# Self-Test: Choosing Side Chains for an Arginine-Rich Protein Face

How do you hold on to a surface that is both strongly charged and greasy? The site studied here presents several arginines, each carrying positive charge, around a smaller patch of methionine, tryptophan, proline and leucine. A binder has to answer the charge without burying it unpaired, and it has to cover the greasy patch with side chains of suitable size.

The target is the head-tail adaptor protein from Thermorudis; proteins of this family help connect the head of a tailed phage to its tail. The binder is a minibinder of 80 residues built from three helices. Structures and outcomes alike are computed, not measured: each verdict on binding reflects how a structure prediction model rated the interface. Whether any of these designs really binds is unknown.

Target sequence: MQLARLRPIELQRRVALERGSPYEPPETWVTERMLWADVIPLSVSGRAAYQQVAHSQATHVVRLRGRHAISLGQHRFRWRGQILAPVEPAVDPDGTGRWTTVTVELQGDS

Starting binder sequence: EEEEEEEEEEIERLFEEMEELYRELLRLEARRDGFDPEEDEEQAREFLRELRGRPSAEIKENLRELIDELRDELEEVRRQ

Predicted complex (target, then binder):
């Protein structure tokens, strides 16, 4: 099996601020932890196929070692100054708990 | 007290060990694959700087996990 090329990635969690305006509800993202990850871009055909089935855009897969509790809408990644937002729940691809994969959409800088 | 100072010293050793392990891993991978690791090293230093700014109690277990993963990866790379 090919070894993953580990790179630092930030796992962030959404935190709702207690005070906000009625026009812009306050929320912020805080770093929950640093992880080593492989960030794998999807091919053009893979992106098109995913969009037809899931009705959302996926651009990458994030592969992590071990088990990770990653909640759709409550977590995101920051990688190389960019935001990767999960578009489906995290998956244990071989059922052993050794890996976690998360399909994500690149959303830009934060 | 004195135990808190020892814990902070332990955290600093963990950061130093992680940085050393990651640099070695990048060096070996760069030699194997023929890339320049400079940007990856800079990115790692930036993340370490952000983590150093967090309370020690929140990051200690995360650091140990990161170090363990790097040690495992280094052993696998060295076998190649």
């Amino acid at each position: 099996m090919q070894l993953a090329r580990l790179r630092p990635i930030e796992l962030q969690r959404r935190v709702a601020l207690e005070r906000g305006s009625p026009y812009e509800p306050p929320e912020t993202w805080v770093t929950e932890r640093m992880l080593w990850a492989d960030v794998i871009p999807l091919s053009v055909s893979g992106r098109a196929a995913y969009q037809q089935v899931a009705h959302s855009q996926a651009t990458h897969v994030v592969r992590l070692r071990g088990r990770h509790a990653i909640s759709l809408g409550q977590h995101r990644f920051r990688w190389r100054g960019q935001i990767l937002a999960p578009v489906e729940p995290a998956v244990d691809p071989d059922g052993t708990g050794r890996w976690t994969t998360v399909t994500v959409e690149l959303q830009g800088d934060s | 007290e004195e135990e808190e100072e020892e814990e902070e010293e332990e955290i600093e050793r963990l950061f130093e060990e992680m940085e050393e392990l990651y640099r070695e891993l990048l060096r070996l991978e760069a030699r194997r694959d023929g890339f320049d690791p400079e940007e990856d090293e800079e990115q790692a230093r930036e993340f370490l700087r952000e983590l150093r700014g967090r309370p020690s109690a929140e990051i200690k277990e995360n650091l140990r996990e990161l170090i363990d993963e790097l040690r495992d990866e280094l052993e696998e790379v060295r076998r190649q």

In the starting model, the binder's helix 3 lies along the target's M34, L35 and W36, while acidic residues on all three helices pair with target arginines. Each trial below changes the best design so far, and a mutation is kept only if the prediction improves. Try to answer each question before reading on.

## F to M at position 47

Q: Position 47 is in helix 2 of the binder. Is the F to M variant predicted to bind the target more tightly than the best design so far does?

A: No, just as tightly, by prediction. F47 rests against the target's P8 and M34, and M47 covers the same two residues. Methionine is also large and nonpolar, which probably explains why the swap is neutral. The mutation is not carried forward.

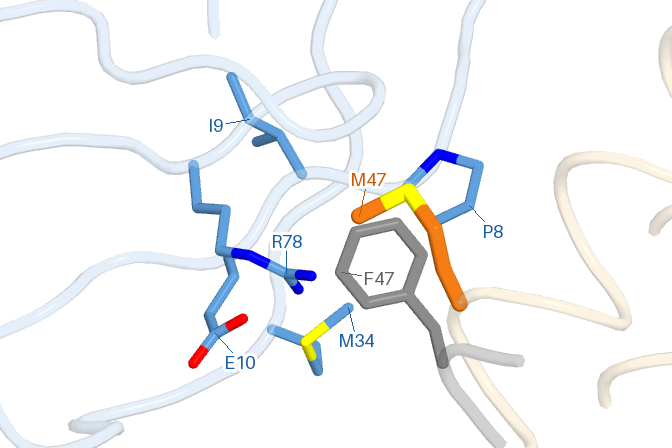
Close-up of F to M at position 47, old side chain gray, new one orange, with the target's P8, I9, E10, M34 and R78 in blue. The close-ups each come from a single predicted structure, whose polar contacts are dashed; the description keeps to bonds found in a majority of the models.

## Q to E at position 43

Q: Position 43 is also in helix 2. Is the interaction with the target likely to be reinforced by Q to E here?

A: Yes, likely reinforced, according to the model. Q43 already lies against the target's R80, but it is uncharged. E43 keeps that contact and adds a salt bridge to R80. Nearby, the binder's F47 also picks up contact with the target's I9. The likely reason for the gain is simple charge pairing, negative against positive. E43 is carried forward.

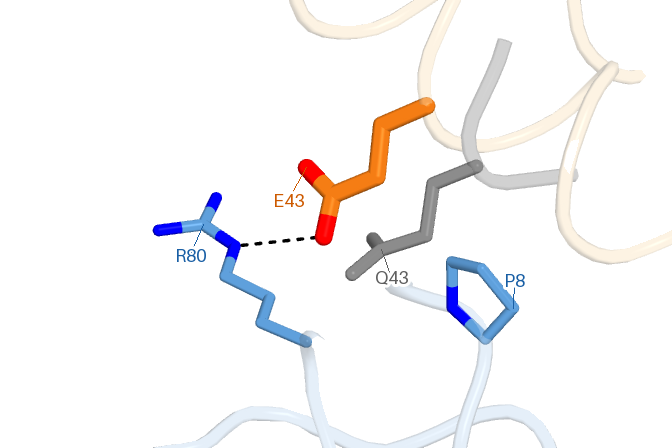
Close-up of Q to E at position 43, with the target's P8 and R80.

## E to D at position 29 and Q to L at position 80

Q: Position 29 is in helix 1, and position 80 is the last residue of the chain. Any predicted binding benefit from making both mutations?

A: No benefit, no harm, in the computed ranking. E29 only grazes the target's A4 and R5, and D29 does the same. Neither Q80 nor L80 has a lasting contact with the target. The one gain is elsewhere, where the binder's E43 now touches the target's P8. Aspartate keeps the negative charge of glutamate, which fits the flat result. Neither mutation is kept.

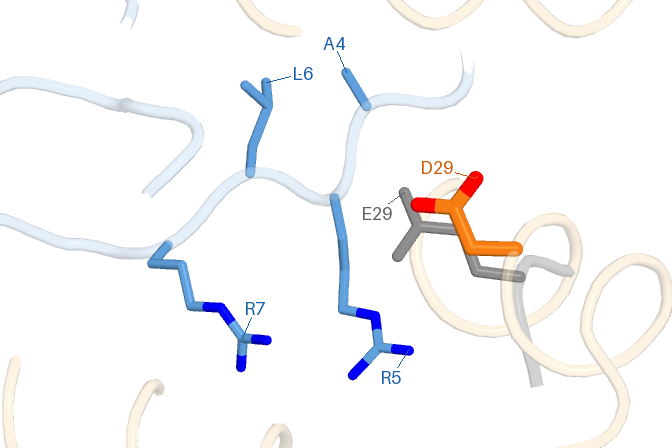
Close-up of E to D at position 29, with the target's A4, R5, L6 and R7.

## L to P at position 70

Q: Position 70 is in helix 3. Evaluate L to P: better binder, worse binder, or equivalent?

A: Worse binder, and by a large margin, in the prediction. L70 lies against the target's W36. With P70, the model no longer places the binder dependably, so there are no new contacts to interpret. Proline tends to disrupt a helix, and that is a plausible cause. The best design so far keeps L70.

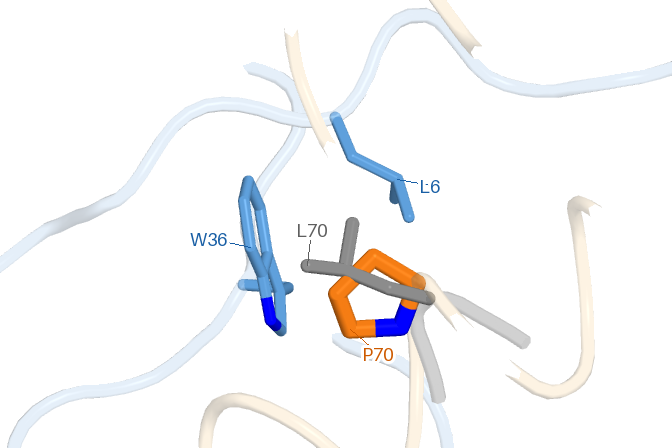
Close-up of L to P at position 70, with the target's L6 and W36.

## L to W at position 25 and A to R at position 44

Q: Position 25 is in helix 1 and position 44 in helix 2. Is this double variant predicted to bind more tightly than the best design so far?

A: No, less tightly, by prediction. L25 makes only slight contact with the target's L6, whereas W25 covers both R5 and L6. R44, like A44, comes only marginally close to P8. The whole binder shifts, and new salt bridges form from its E39 to the target's R80 and from its E76 to R65. In exchange, F47 loses I9 and L66 loses M34. The lost nonpolar contacts may outweigh the added ones, but the trial cannot say which mutation is responsible. Both are dropped.

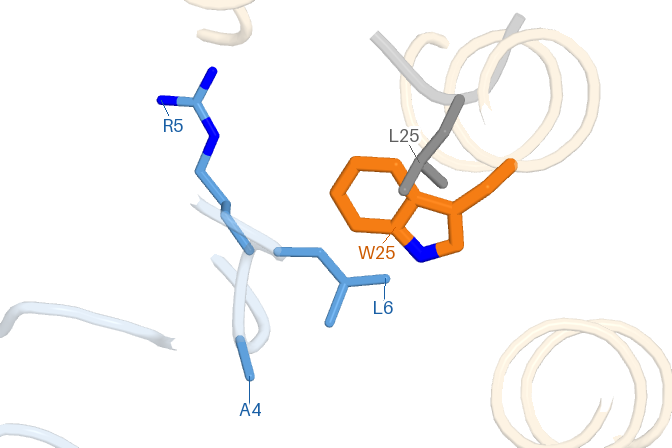
Close-up of L to W at position 25, with the target's A4, R5 and L6.

## E to P at position 73 and V to P at position 77

Q: Both positions are near the end of helix 3. Is the interaction likely to be reinforced by this pair of prolines?

A: No, likely undermined, the model suggests. E73 touches the target's L6 and forms a salt bridge with R65; P73 has only a faint contact with R65. V77 has no lasting target contact, while P77 gains R63 and W99. The binder also shifts on the target. Proline carries no charge, so P73 cannot replace the salt bridge, though the effects of the two mutations are not separated. Neither is kept.

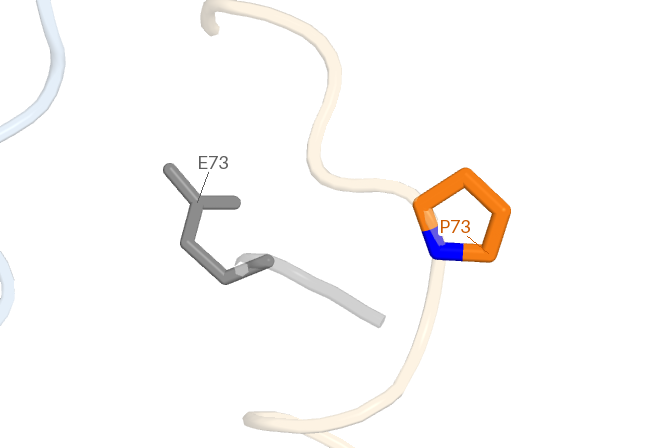
Close-up of E to P at position 73, the old binder laid onto the new pose, with no target residue close enough to be drawn.

## N to F at position 62

Q: Position 62 is in helix 3. Any predicted binding benefit from N to F?

A: None. It's a liability, and a large one in the computed ranking. N62 touches the target's R33 and M34, and its side chain hydrogen-bonds to the backbone of M34. With F62, the model finds no trustworthy placement. A phenylalanine side chain cannot make that hydrogen bond, which probably contributes. N62 stays.

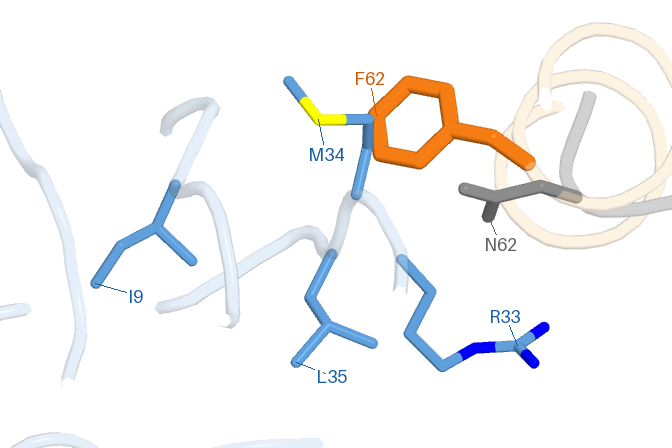
Close-up of N to F at position 62, the variant laid onto the earlier design's pose, with the target's I9, R33, M34 and L35.

## N to D at position 62

Q: The same position, now with a side chain close to asparagine in size but negatively charged. Evaluate N to D: better binder, worse binder, or equivalent?

A: Worse binder, by prediction. D62 has only a slight contact with the target's R33, forms no salt bridge with it, and loses both the contact and the hydrogen bond at M34. The binder's E43 gains contact with P8, apparently too little to compensate. The lost hydrogen bond is again the likely cost. N62 remains in the best design so far.

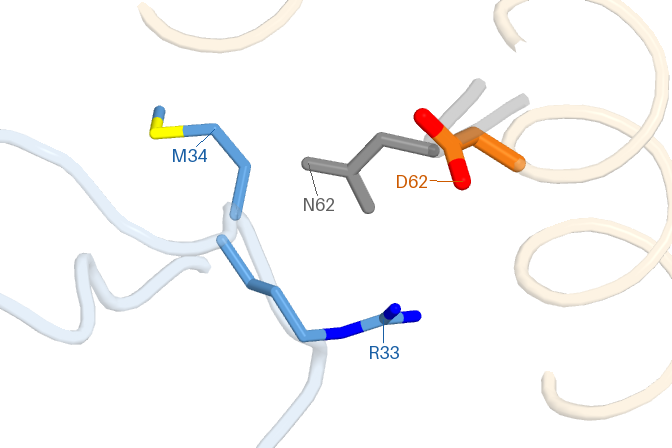
Close-up of N to D at position 62, with the target's R33 and M34.

## L to E at position 26 and D to G at position 40

Q: Position 26 is in helix 1 and position 40 in helix 2. Is the double variant predicted to bind more tightly than the best design so far?

A: No, much less tightly, in the model's estimate. L26 has no lasting contact with the target, while D40 forms a salt bridge with the target's R80. With both mutations, no reliable pose emerges. Glycine has no charge to offer the arginine, which may be part of the problem, but the contacts do not show how much L26E adds. Both are rejected.

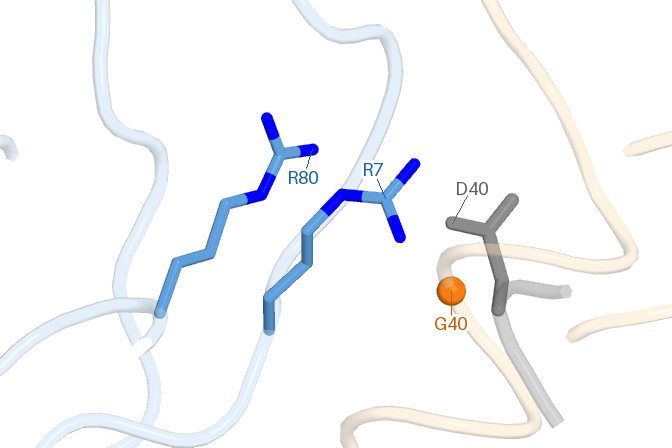
Close-up of D to G at position 40, with the target's R7 and R80.

## D to E at position 40 and L to A at position 70

Q: The first mutation lengthens an acidic side chain; the second shortens a nonpolar one. Is the interaction likely to be reinforced by the pair?

A: No, likely undermined, according to the prediction. D40 has its salt bridge with the target's R80, but E40 merely skims R5 and R7. A70 still touches W36, as L70 does. Elsewhere, the binder's Y22 gains P8 and E29 gains R5. The lost salt bridge is a reasonable suspect, yet alanine also offers less nonpolar surface, and the trial does not separate the two. D40 and L70 stay.

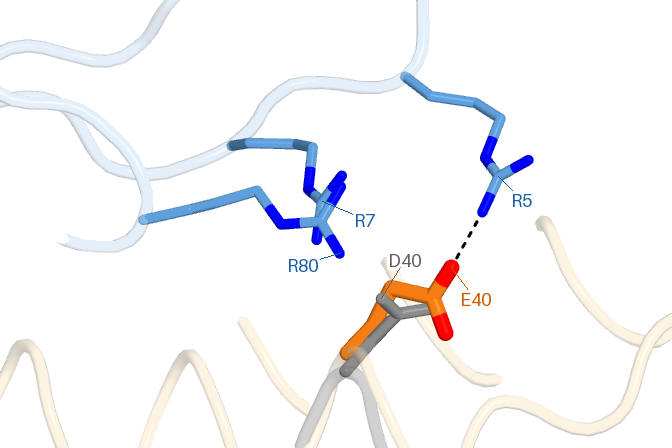
Close-up of D to E at position 40, with the target's R5, R7 and R80.

## F to I at position 47 and L to F at position 66

Q: Position 47 is in helix 2 and position 66 in helix 3. Any predicted binding benefit from changing both?

A: None. It's a serious liability in the computed ranking. F47 touches the target's P8, I9, E10 and M34; I47 keeps only P8 and M34. L66 covers M34, L35 and W36, and its backbone hydrogen-bonds to W36. F66 keeps all of that and adds P8. The lost contacts at position 47 seem too few to explain so large a drop, so the cause stays open. Neither mutation is carried forward.

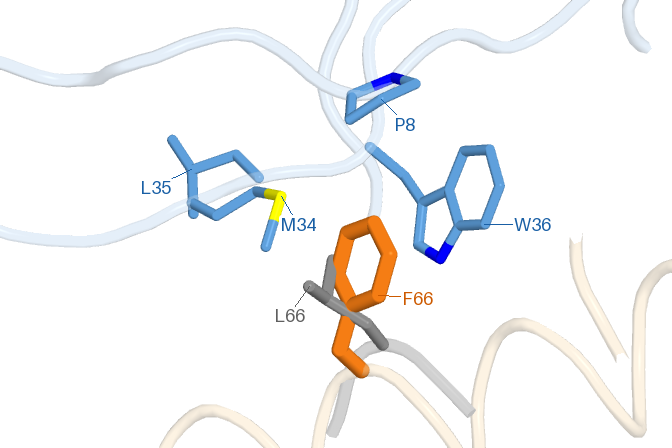
Close-up of L to F at position 66, with the target's P8, M34, L35 and W36.

## L to V at position 70

Q: Evaluate L to V in helix 3: better binder, worse binder, or equivalent?

A: Equivalent, by prediction. V70 lies against the target's W36 just as L70 does, and the binder's E43 gains contact with P8. Valine is smaller but still nonpolar, which may be enough here. With no predicted gain, the best design so far keeps L70.

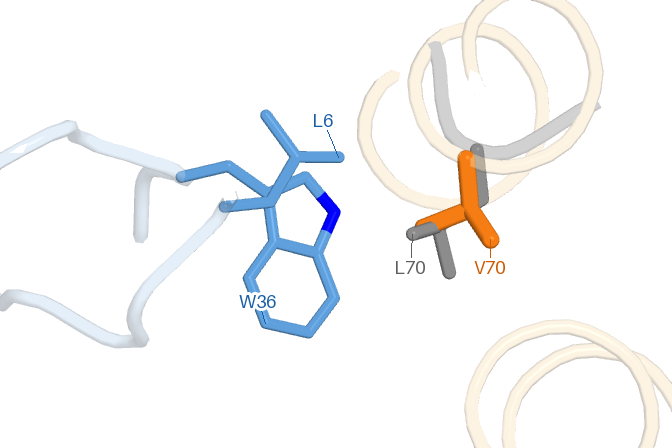
Close-up of L to V at position 70, with the target's L6 and W36.

## A to L at position 44 and L to E at position 66

Q: One mutation adds nonpolar bulk in helix 2; the other puts a charge in helix 3. Is this variant predicted to bind more tightly than the best design so far?

A: No, much less tightly, the model indicates. A44 is only marginally close to the target's P8, while L66 covers M34, L35 and W36. With both mutations, the model cannot settle on a pose. A negative charge suits that nonpolar patch poorly, so L66E is a plausible culprit, but A44L is not ruled out. Both are dropped.

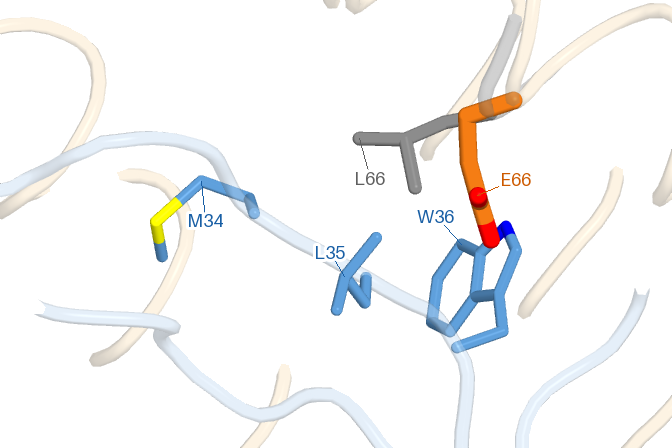
Close-up of L to E at position 66, the variant laid onto the earlier design's pose, with the target's M34, L35 and W36.

## L to V at position 66

Q: Now a gentler mutation at the same position, on its own. Is the interaction likely to be reinforced by L to V?

A: No, likely undermined, by prediction. V66 keeps its contacts with the target's M34 and W36, and its backbone still hydrogen-bonds to W36, but it loses L35. The binder's M18 gains M34, without rescuing the result. Valine's smaller size probably explains the lost coverage. L66 stays.

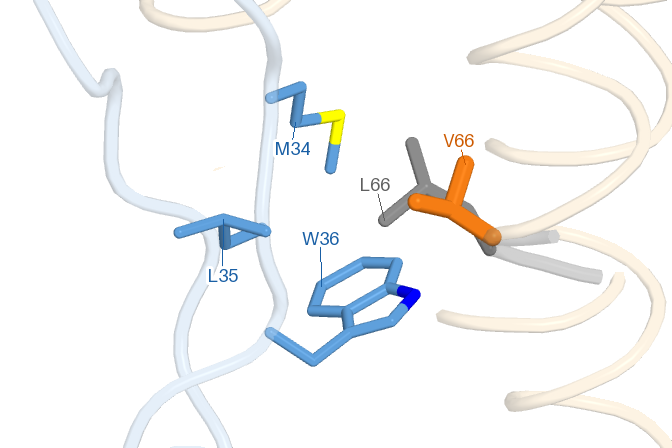
Close-up of L to V at position 66, with the target's M34, L35 and W36.

## F to M at position 47 and E to L at position 69

Q: F to M returns, this time with a mutation in helix 3. Any predicted binding benefit from the pair?

A: Yes, a predicted benefit. M47 keeps the target's P8, I9 and M34 but loses E10. E69 touches only W36, while L69 covers L6, W36 and R65. In the loop between helices 2 and 3, the binder's R54 trades a salt bridge with E10 for a hydrogen bond to the backbone of E32. Leucine's nonpolar side chain suits L6 and W36, a likely source of the gain. F47M alone was neutral in an earlier background, which hints at E69L without proving it. Both mutations are carried forward.

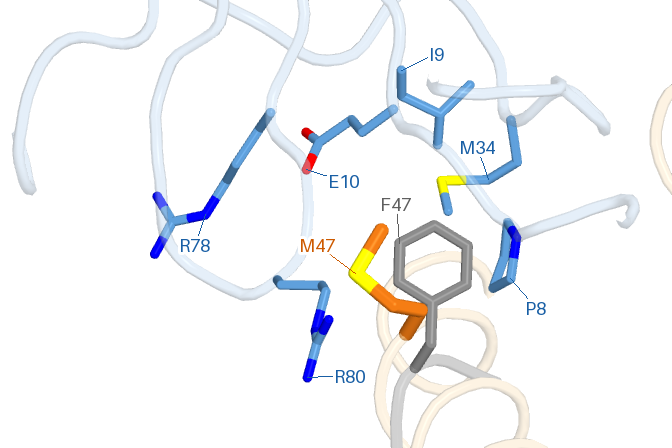
Close-up of F to M at position 47, with the target's P8, I9, E10, M34, R78 and R80.

## R to M at position 54 and E to Y at position 76

Q: Position 54 is in the loop, and position 76 is near the end of helix 3. Evaluate the pair: better binder, worse binder, or equivalent?

A: Better binder, in the computed ranking. M54 loses R54's hydrogen bond to the backbone of the target's E32 and only brushes T31 and E32. E76 has no lasting target contact, but Y76 covers L3 and R98. In helix 1, L25 gains L6, and E29 gains a salt bridge with R7 and a hydrogen bond to the backbone of L6. Some contacts disappear: E43 with R80, and M47 and N62 with M34. Tyrosine's large aromatic side chain may account for the new coverage, though the pair shares the credit. Both mutations are kept.

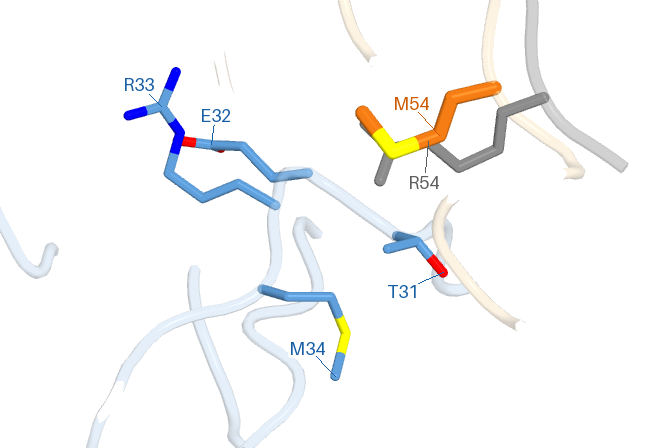
Close-up of R to M at position 54, with the target's T31, E32, R33 and M34.

## M to I at position 18 and R to Q at position 32

Q: Both positions are in helix 1. Is this variant predicted to bind more tightly than the best design so far?

A: No, much less tightly, by prediction. M18 lies against the target's W36, and R32 against L3, although R32 also sits near the like-charged R5. I18 and Q32 have no lasting target contact, and the binder adopts a different pose. Removing a like charge might sound helpful, but any such relief does not show. The contacts cannot say which mutation upsets the pose. Neither is kept.

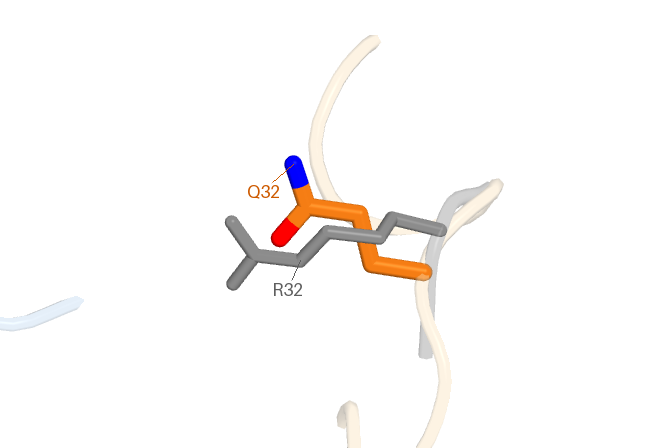
Close-up of R to Q at position 32, the old binder laid onto the new pose, with no target residue close enough to be drawn.

## L to V at position 66 and Y to E at position 76

Q: This pair shortens one nonpolar side chain and restores an earlier glutamate. Is the interaction likely to be reinforced?

A: No, likely undermined, and strongly so in the model. V66 keeps only W36, losing M34, L35 and the backbone hydrogen bond to W36. E76 loses Y76's contacts with L3 and R98. In helix 1, L25 loses L6, and E29 loses both its salt bridge with R7 and its hydrogen bond to L6. M18 gains M34, and M47 gains I9 and E10. Less nonpolar coverage is a likely factor, with the two mutations sharing the blame. Neither is carried forward.

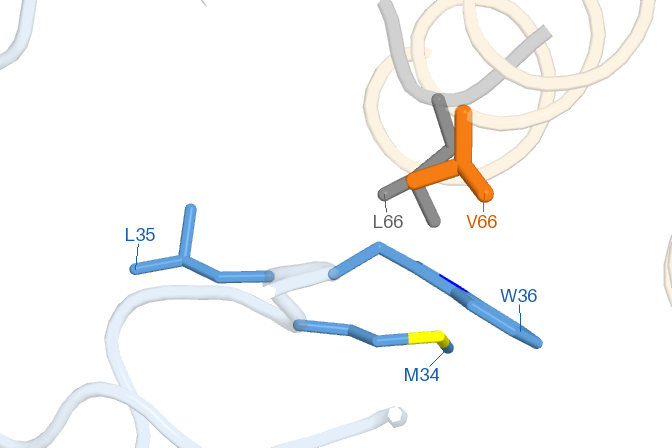
Close-up of L to V at position 66, with the target's M34, L35 and W36.

## The final design

The overall best is the design that carries Q43E, F47M, R54M, E69L and E76Y. It is predicted to bind far better than the starting design, with a confidently modelled interface.

Final binder sequence: EEEEEEEEEEIERLFEEMEELYRELLRLEARRDGFDPEEDEEEAREMLRELRGMPSAEIKENLRELIDLLRDELEYVRRQ

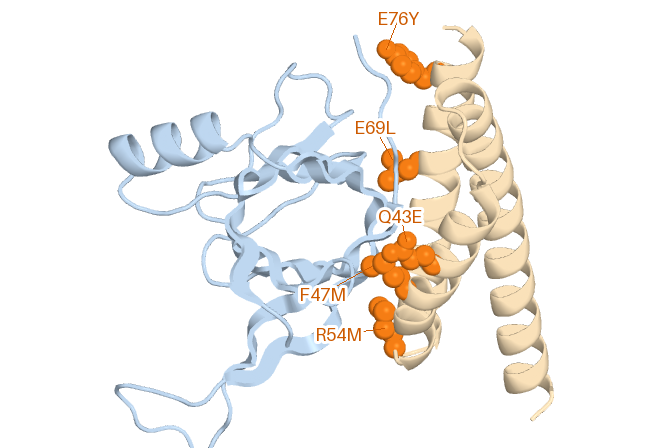
The whole final complex, target pale blue and binder pale orange, with the side chains that differ from the start as orange spheres.

## What this target wants from a binder

Q: Which positions carry the interface, and what does each need?

A: The predictions favor a nonpolar strip on helix 3 facing the target's M34, L35 and W36. Position 66 is its most demanding point: leucine is favored, valine alone is predicted to weaken binding, and phenylalanine and glutamate both fare badly, though only in pairs. Position 70 is more forgiving, accepting leucine or valine, while alanine is tested only alongside D40E. Leucine at 69 and tyrosine at 76 extend the coverage toward L6, L3 and R98, but each arrives with a partner, so its own share is uncertain. At position 47, phenylalanine and methionine look interchangeable.

Position 62 favors asparagine, whose side chain hydrogen-bonds to the backbone of M34; neither phenylalanine nor aspartate replaces it.

The target's arginines favor acidic partners. Glutamate at 43, facing R80, has the clearest support because it is tested alone. Aspartate at 40 and glutamate at 73 also form salt bridges, and the variants that lose them are predicted to be weaker, always with a second mutation present. At position 29, either acid seems acceptable.

Q: What is best avoided?

A: The predictions disfavor proline within helix 3, most clearly at position 70. They also advise against charge on the nonpolar strip and against changing M18 and R32 together. Finally, added contacts alone are a poor guide: W25 and F66 both gain some, yet their variants are predicted to bind less well.